Substitutions in a minibinder against a Planctomycetia peptide ABC transporter substrate-binding protein

The target is a peptide ABC transporter substrate-binding protein from Planctomycetia, possibly a single domain of it.

Target sequence: MVRQISEADWRILRQLEPIARDRFCDRILSEVVGRATDATVGSHERYLAVYRLLEKRDRALSDAFDGLRRSTAFLQLARMRSLGLITEEEFARFSPETRQVVAVFSGDSQA

Starting binder, 84 residues: SFEDNLLRLIRRAERNPDIDAEFVLENVIDYAKSRIRIARRDMRRGGRRRRSARRRLRRSRRILRRARRVLRRIRRRLRRRRRR

Co-folded model of the target and the binder:
């Protein structure tokens, strides 16, 4: 049987998901502002840079946040963590079991 | 990238098959299936996500095929060892 996220940890993840999503969007919007206001680049090139940036970031946004289910919760949490969207205090709220599983998938390996 | 990390975990599982490797691959498979379902939905809807949905579908299918192949190999090895 595949191990599933506990009900308690699922509730924590459901509370954190919209917060993490907004953090990612804020970071993306900061990147957009940087691209849009780069005076060393012409306006048409700036427009294209913003368009390409949003296309690229939309994939990451979907992979982390779309279709959040209990069966994918560990990997979606790991994705959010690998993107730096979950604080250490927030991650500490999860059970030791969940933290151990997520660490494997987020790249927090023992050297 | 996160996908590169998943591919690395699949390769590690292939080289060092154990009970944790089977767990890892089962989770990667479930995740890849979920991403495929969402990408197909986004392609049907069209709009701003269609181009990225095609790329996501290709990547997720690659991950799924690789993870399934390795999981079958691991299960054959574990069955011979009678780990249950």
């Amino acid at each position: 049987m595949v191990r599933q996220i506990s009900e308690a940890d699922w509730r924590i993840l459901r509370q954190l998901e919209p917060i993490a999503r907004d953090r990612f969007c804020d970071r993306i919007l900061s990147e957009v502002v940087g691209r849009a206001t780069d005076a060393t680049v012409g306006s048409h090139e700036r427009y294209l840079a913003v368009y390409r940036l949003l296309e690229k970031r939309d994939r990451a946004l979907s992979d982390a946040f779309d279709g959040l289910r209990r069966s994918t919760a560990f990997l979606q949490l790991a994705r959010m963590r690998s993107l730096g969207l979950i604080t250490e205090e927030e991650f500490a709220r999860f059970s030791p079991e969940t933290r151990q599983v997520v660490a494997v998938f987020s790249g927090d390996s023992q050297a | 990238s996160f996908e590169d990390n998943l591919l690395r975990l699949i390769r590690r599982a292939e080289r060092n098959p154990d009970i944790d490797a089977e767990f890892v691959l089962e989770n990667v498979i479930d995740y890849a299936k979920s991403r495929i379902r969402i990408a197909r939905r986004d392609m049907r809807r069209g709009g701003r996500r269609r181009r990225s949905a095609r790329r996501r579908l290709r990547r997720s299918r690659r991950i799924l095929r690789r993870a399934r192949r390795v999981l079958r190999r691991i299960r054959r090895r574990l069955r011979r060892r009678r780990r249950r």

The largely helical target site includes an acidic stretch (D58, D63, D66), hydrophobic residues (F74, L75, V101, V104, F105), and the basic R3 and R79. All structures and binding outcomes here are computed predictions, not experimental measurements. Each variant makes substitutions in the reference, the best binder so far.

Variant 1 combines L9→R, F23→W and V24→W. In the starting binder, L9 and V24 lie against target F105, and F23 against target R3 and V101. The variant scores below the reference. Both tryptophans reach more of the target, while R9 trades its packing for a hydrogen bond to the target V104 backbone. Placing a charge or bulky rings against this hydrophobic patch may be costly.

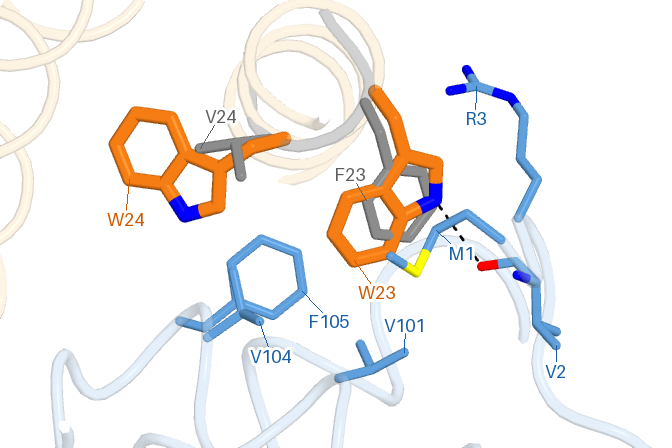
F23→W and V24→W near target R3, V101 and F105, with old side chains gray, new ones orange and target residues blue. The close-ups each come from a single predicted structure, whose polar contacts are dashed; the description keeps to bonds found in a majority of the models.

Variant 2 carries R8→Q, F23→Y, Y31→D and R51→P. Binder Y31 rests on target L75 and Q76, R51 pairs with target E55, and R8 has no steady partner. This combination is predicted to diminish binding. D31 forms a salt bridge to target R79, but binder E3 loses its own. Removing the Y31 ring or putting proline in helix 3 could be responsible.

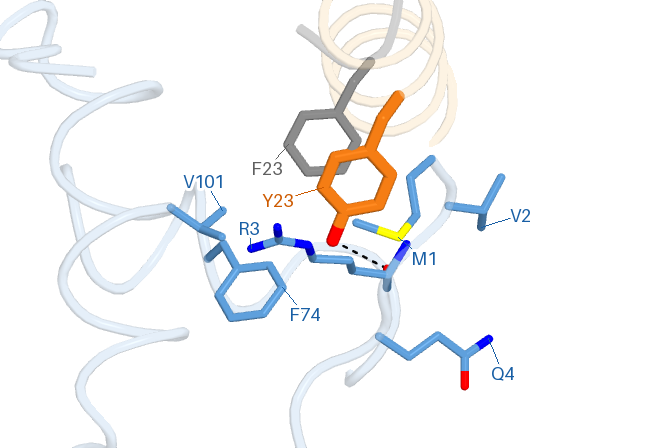
F23→Y near target M1, R3 and F74.

Variant 3 introduces E26→Y, N27→Q and R56→H. Binder E26 lacks a steady contact, N27 touches target L75 and F105, and R56 meets target R59 and S62. It outperforms in silico and becomes the reference. Q27 hydrogen-bonds to the target R3 backbone and H56 to target D63, while Y26 only grazes the target. Glutamine's longer reach may help, although its effect is not isolated.

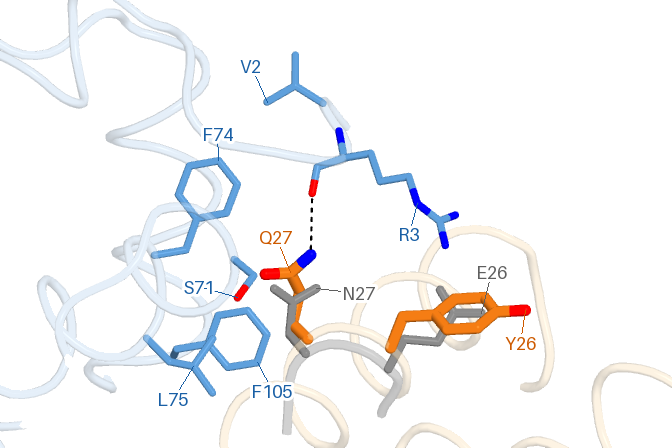
N27→Q and E26→Y near target R3, L75 and F105.

Variant 4 makes F2→L, D30→S and A53→Y. Binder F2 covers target L75, A78 and R79; the other two make marginal contact. Predicted binding is essentially unchanged, and the reference stays. L2 sits against target D63 and R79, and S30 against target S71, gains perhaps offset by salt bridges lost from binder R48 and R49.

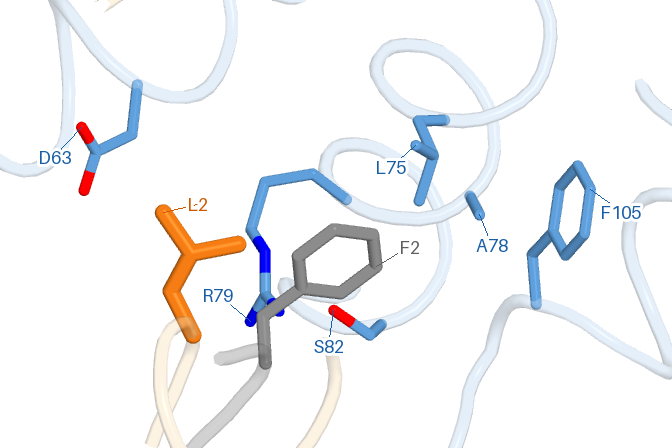
F2→L near target D63, L75 and R79.

Variant 5 comprises L9→Q, D20→Q, Q27→E and V28→I. Binder L9 and Q27 contact target F105, which V28 only brushes, and D20 grazes target M1. It scores level with the reference and is not kept. E27 forms a salt bridge with target R3, and Q9 and I28 lie against target F105, suggesting an exchange of comparable interactions.

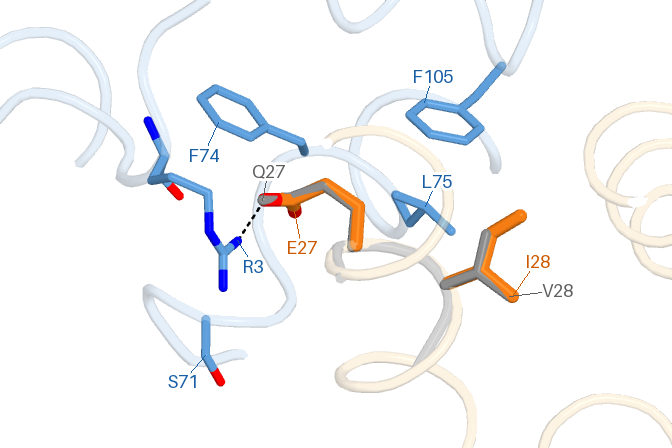
Q27→E and V28→I near target R3 and F105.

Variant 6 contains L6→F, R51→K and H56→R. Binder L6 touches target L75, H56 bonds to target D63, and R51 now has no steady partner. The set is predicted to destabilize the complex. F6 reaches nothing new, and R56 loses the hydrogen bond while remaining beside target R59. Charge repulsion there or crowding at position 6 may contribute.

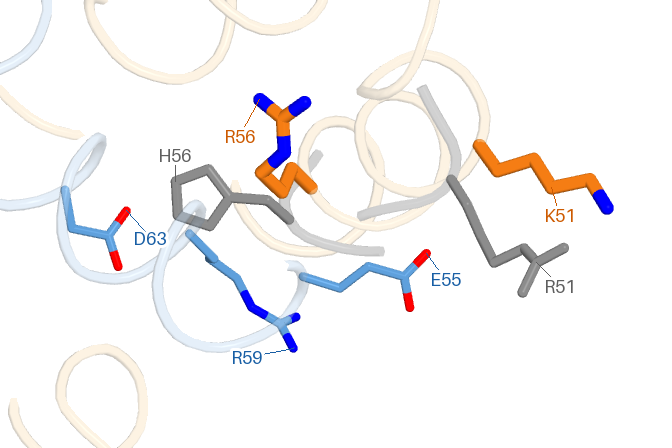
H56→R and R51→K near target E55, R59 and D63.

Variant 7 applies F2→Y, E3→V and R35→L. Binder F2 and E3 both engage target R79, and R35 hydrogen-bonds to the backbone of target S62, D63 and D66. It underperforms in silico. Y2 retains only target R79, V3 disengages, and L35 simply rests on target D63. The lost E3 salt bridge and R35 hydrogen bonds are plausible causes.

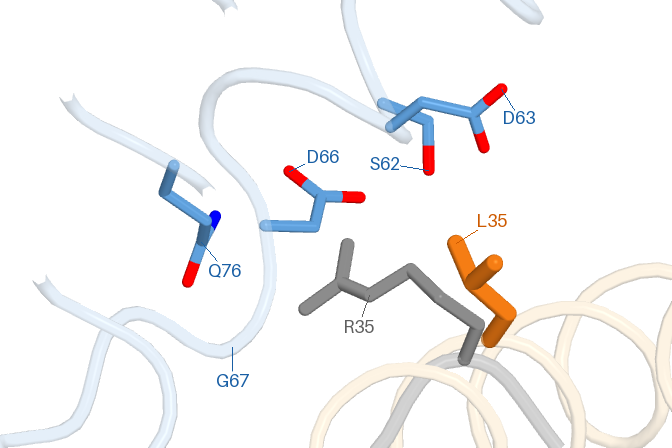
R35→L near target S62, D63 and D66.

Variant 8 joins R35→H, I38→F and R49→H. All three original residues contact target D66, and R49 also pairs with target D58. The result scores below the reference. H35 keeps only the backbone bond to target D66, F38 extends to target G67, and H49 loses steady contact. Mostly neutral histidine probably complements this acidic stretch less well than arginine.

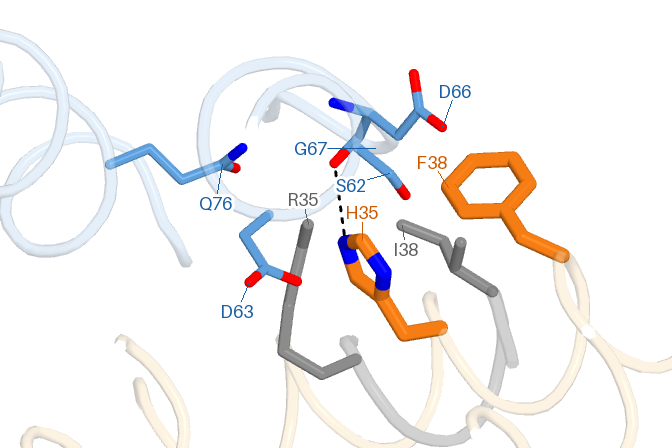
R35→H and I38→F near target D63, D66 and G67.

Variant 9 has F23→Q, V24→A and H56→Y. Binder F23 spans the target's N-terminus, F74 and V101, V24 touches target F105, and H56 bonds to target D63. Modelled binding holds steady, leaving the reference in place. Q23 contacts only target R3, while A24 and Y56 preserve their predecessors' interactions. The ring at position 23 thus appears dispensable.

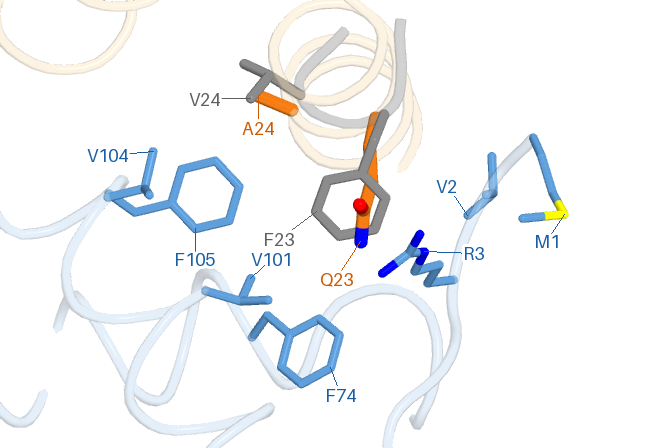
F23→Q and V24→A near target R3, F74 and F105.

Variant 10 brings together N5→W, I38→N, R48→E and A53→Q. Binder N5 bonds to the target F105 backbone, I38 touches target D66, R48 pairs with target D58, and A53 skims target R59. The changes are predicted to diminish binding. The binder shifts, with W5 settling on target L75, A78 and R79 and the other three disengaged. Binder R49 also loses its salt bridges, suggesting a poorer hold on the acidic stretch.

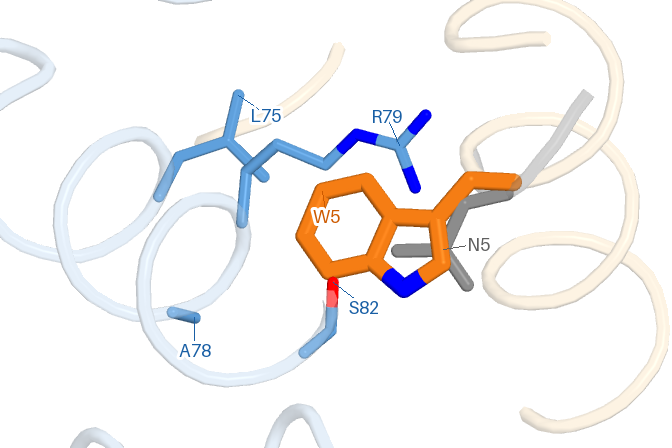
N5→W near target L75, A78 and R79, with the old binder overlaid on the new pose.

Variant 11 is R48→E alone, at the loop residue that pairs with target D58. It scores below the reference. E48 lies against the like-charged target E55, and binder R49 loses its salt bridge to target D66. The charge reversal is unfavorable by itself, probably through repulsion from this acidic surface.

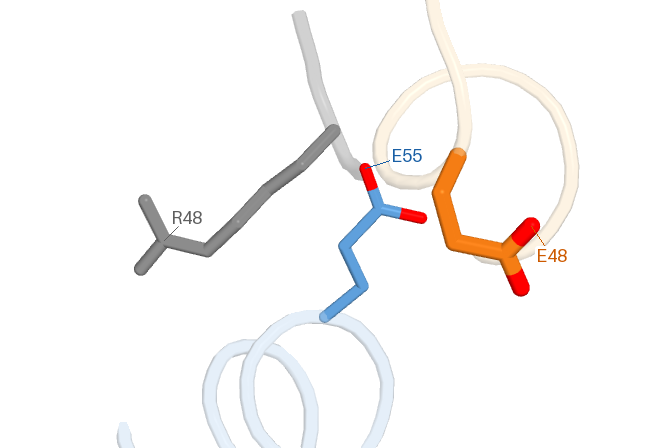
R48→E near target E55, with the old binder overlaid on the new pose.

Variant 12 makes only F2→M, replacing the helix 1 ring on target L75, A78 and R79. The substitution is predicted to stabilize the complex and enters the reference. M2 lies against target D63 and R79, and binder R8 gains a hydrogen bond to the target F105 backbone. Flexible methionine may fit more easily, though leucine reaches the same partners in variant 4 with no overall gain.

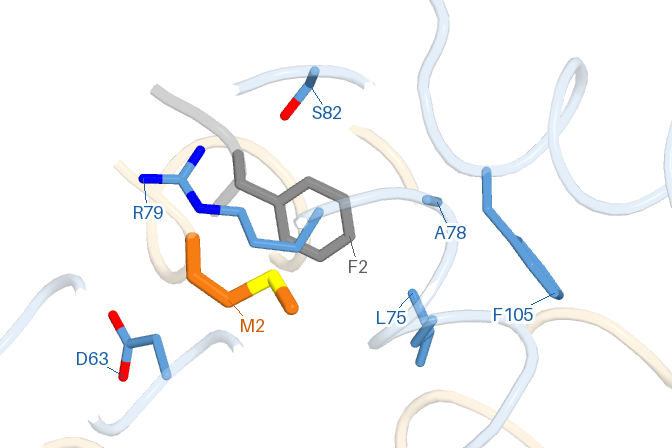
F2→M near target D63, L75 and R79.

Variant 13 combines L9→M, V28→I and R35→Y. Binder L9 touches target F105, V28 grazes target L75, and R35 now bonds to target S62 and forms a salt bridge with target D63. It scores far below the reference. M9 adds target L75, and Y35 hydrogen-bonds extensively but cannot form the salt bridge. Binder N5 and R8 also lose their bonds to target F105. The missing charge may matter, but the contacts do not clearly explain so large a drop.

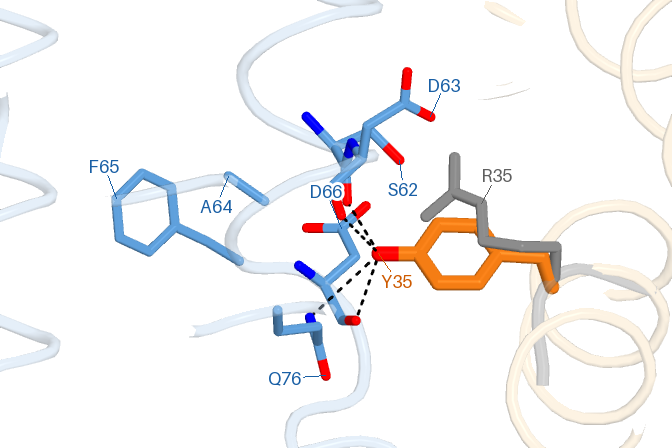
R35→Y near target S62, D63, D66 and Q76.

Variant 14 isolates N5→W, replacing the residue bonded to the target F105 backbone. It performs about equally in silico and is not retained. W5 covers target L75, A78 and R79, while binder R12 takes up a bond to the target F105 backbone. New packing seems to balance the interactions surrendered.

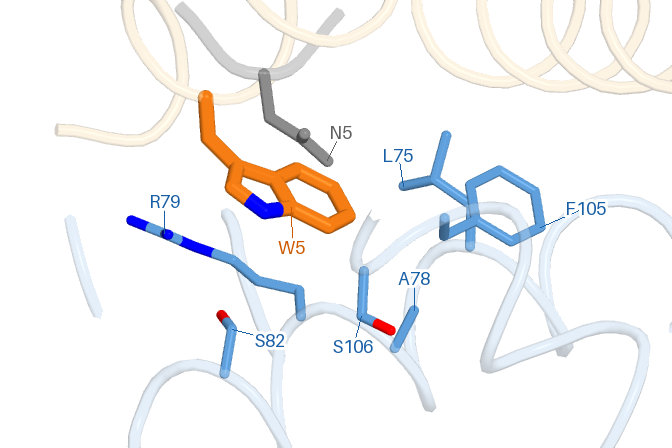
N5→W near target L75, A78, R79 and F105.

Variant 15 is the single substitution F23→L, where the ring contacts the target's N-terminus, F74, V101 and F105. Predicted binding is much the same, so the reference stands. L23 touches only target M1 and R3, again suggesting that broad contact here adds little.

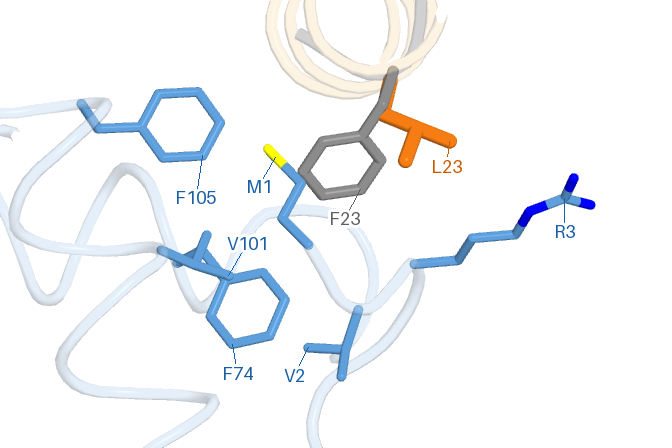
F23→L near target M1, R3 and F74.

Variant 16 unites D4→R, N5→W, F23→L and H56→R. Binder D4 has no steady partner, N5 and F23 both reach target F105, and H56 now bonds to target R59. Together they are predicted to boost binding, and all four are kept. W5 spans target L75, A78, R79 and F105, and L23 meets target V2, R3, F74 and V101. Neither helps alone, so they may fit better together, or R4 and R56, which lack steady contacts, may act indirectly.

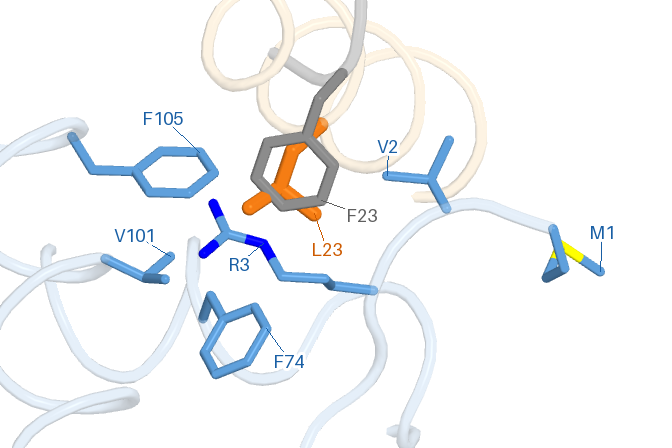
F23→L near target V2, R3, F74 and V101.

Variant 16 is the best design overall and scores far above the start. It carries F2→M, D4→R, N5→W, F23→L, E26→Y and N27→Q, with position 56 restored to arginine.

Final sequence: SMERWLLRLIRRAERNPDIDAELVLYQVIDYAKSRIRIARRDMRRGGRRRRSARRRLRRSRRILRRARRVLRRIRRRLRRRRRR

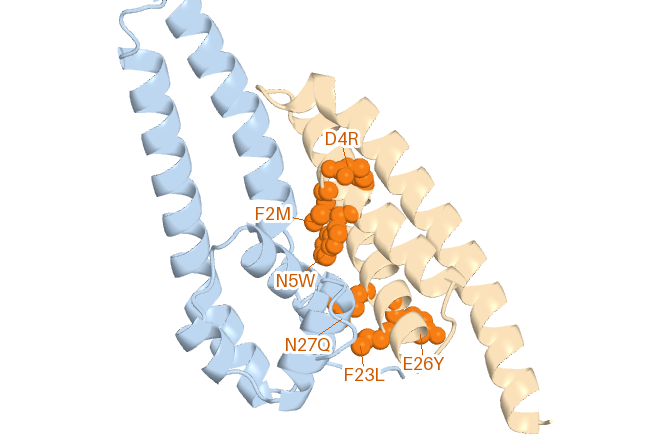
The final complex, with the target pale blue, the binder pale orange and side chains that differ from the start as orange spheres.

The predictions favor a binder that covers target L75 and F105 with mostly hydrophobic side chains and offers positive charge to the acidic stretch. On binder helix 1, this means methionine at 2, the only substitution to help on its own, leucine at 9, and tryptophan at 5 in the final combination. On helix 2, leucine suffices at 23, glutamine at 27 hydrogen-bonds to the backbone of target S71 and A73 to L75, and tyrosine at 31 lies on target L75 and Q76. Arginine is favored at binder 35, facing target S62 and D63, and at 48 and 49, facing target D58.

The clearest feature to avoid is negative charge at binder 48. Every variant replacing binder R35 also underperforms in silico, though always alongside other substitutions. Similarly grouped evidence argues against arginine at 9, paired tryptophans at 23 and 24, aspartate at 31 and proline in helix 3. Added contacts alone do not reliably improve predicted binding.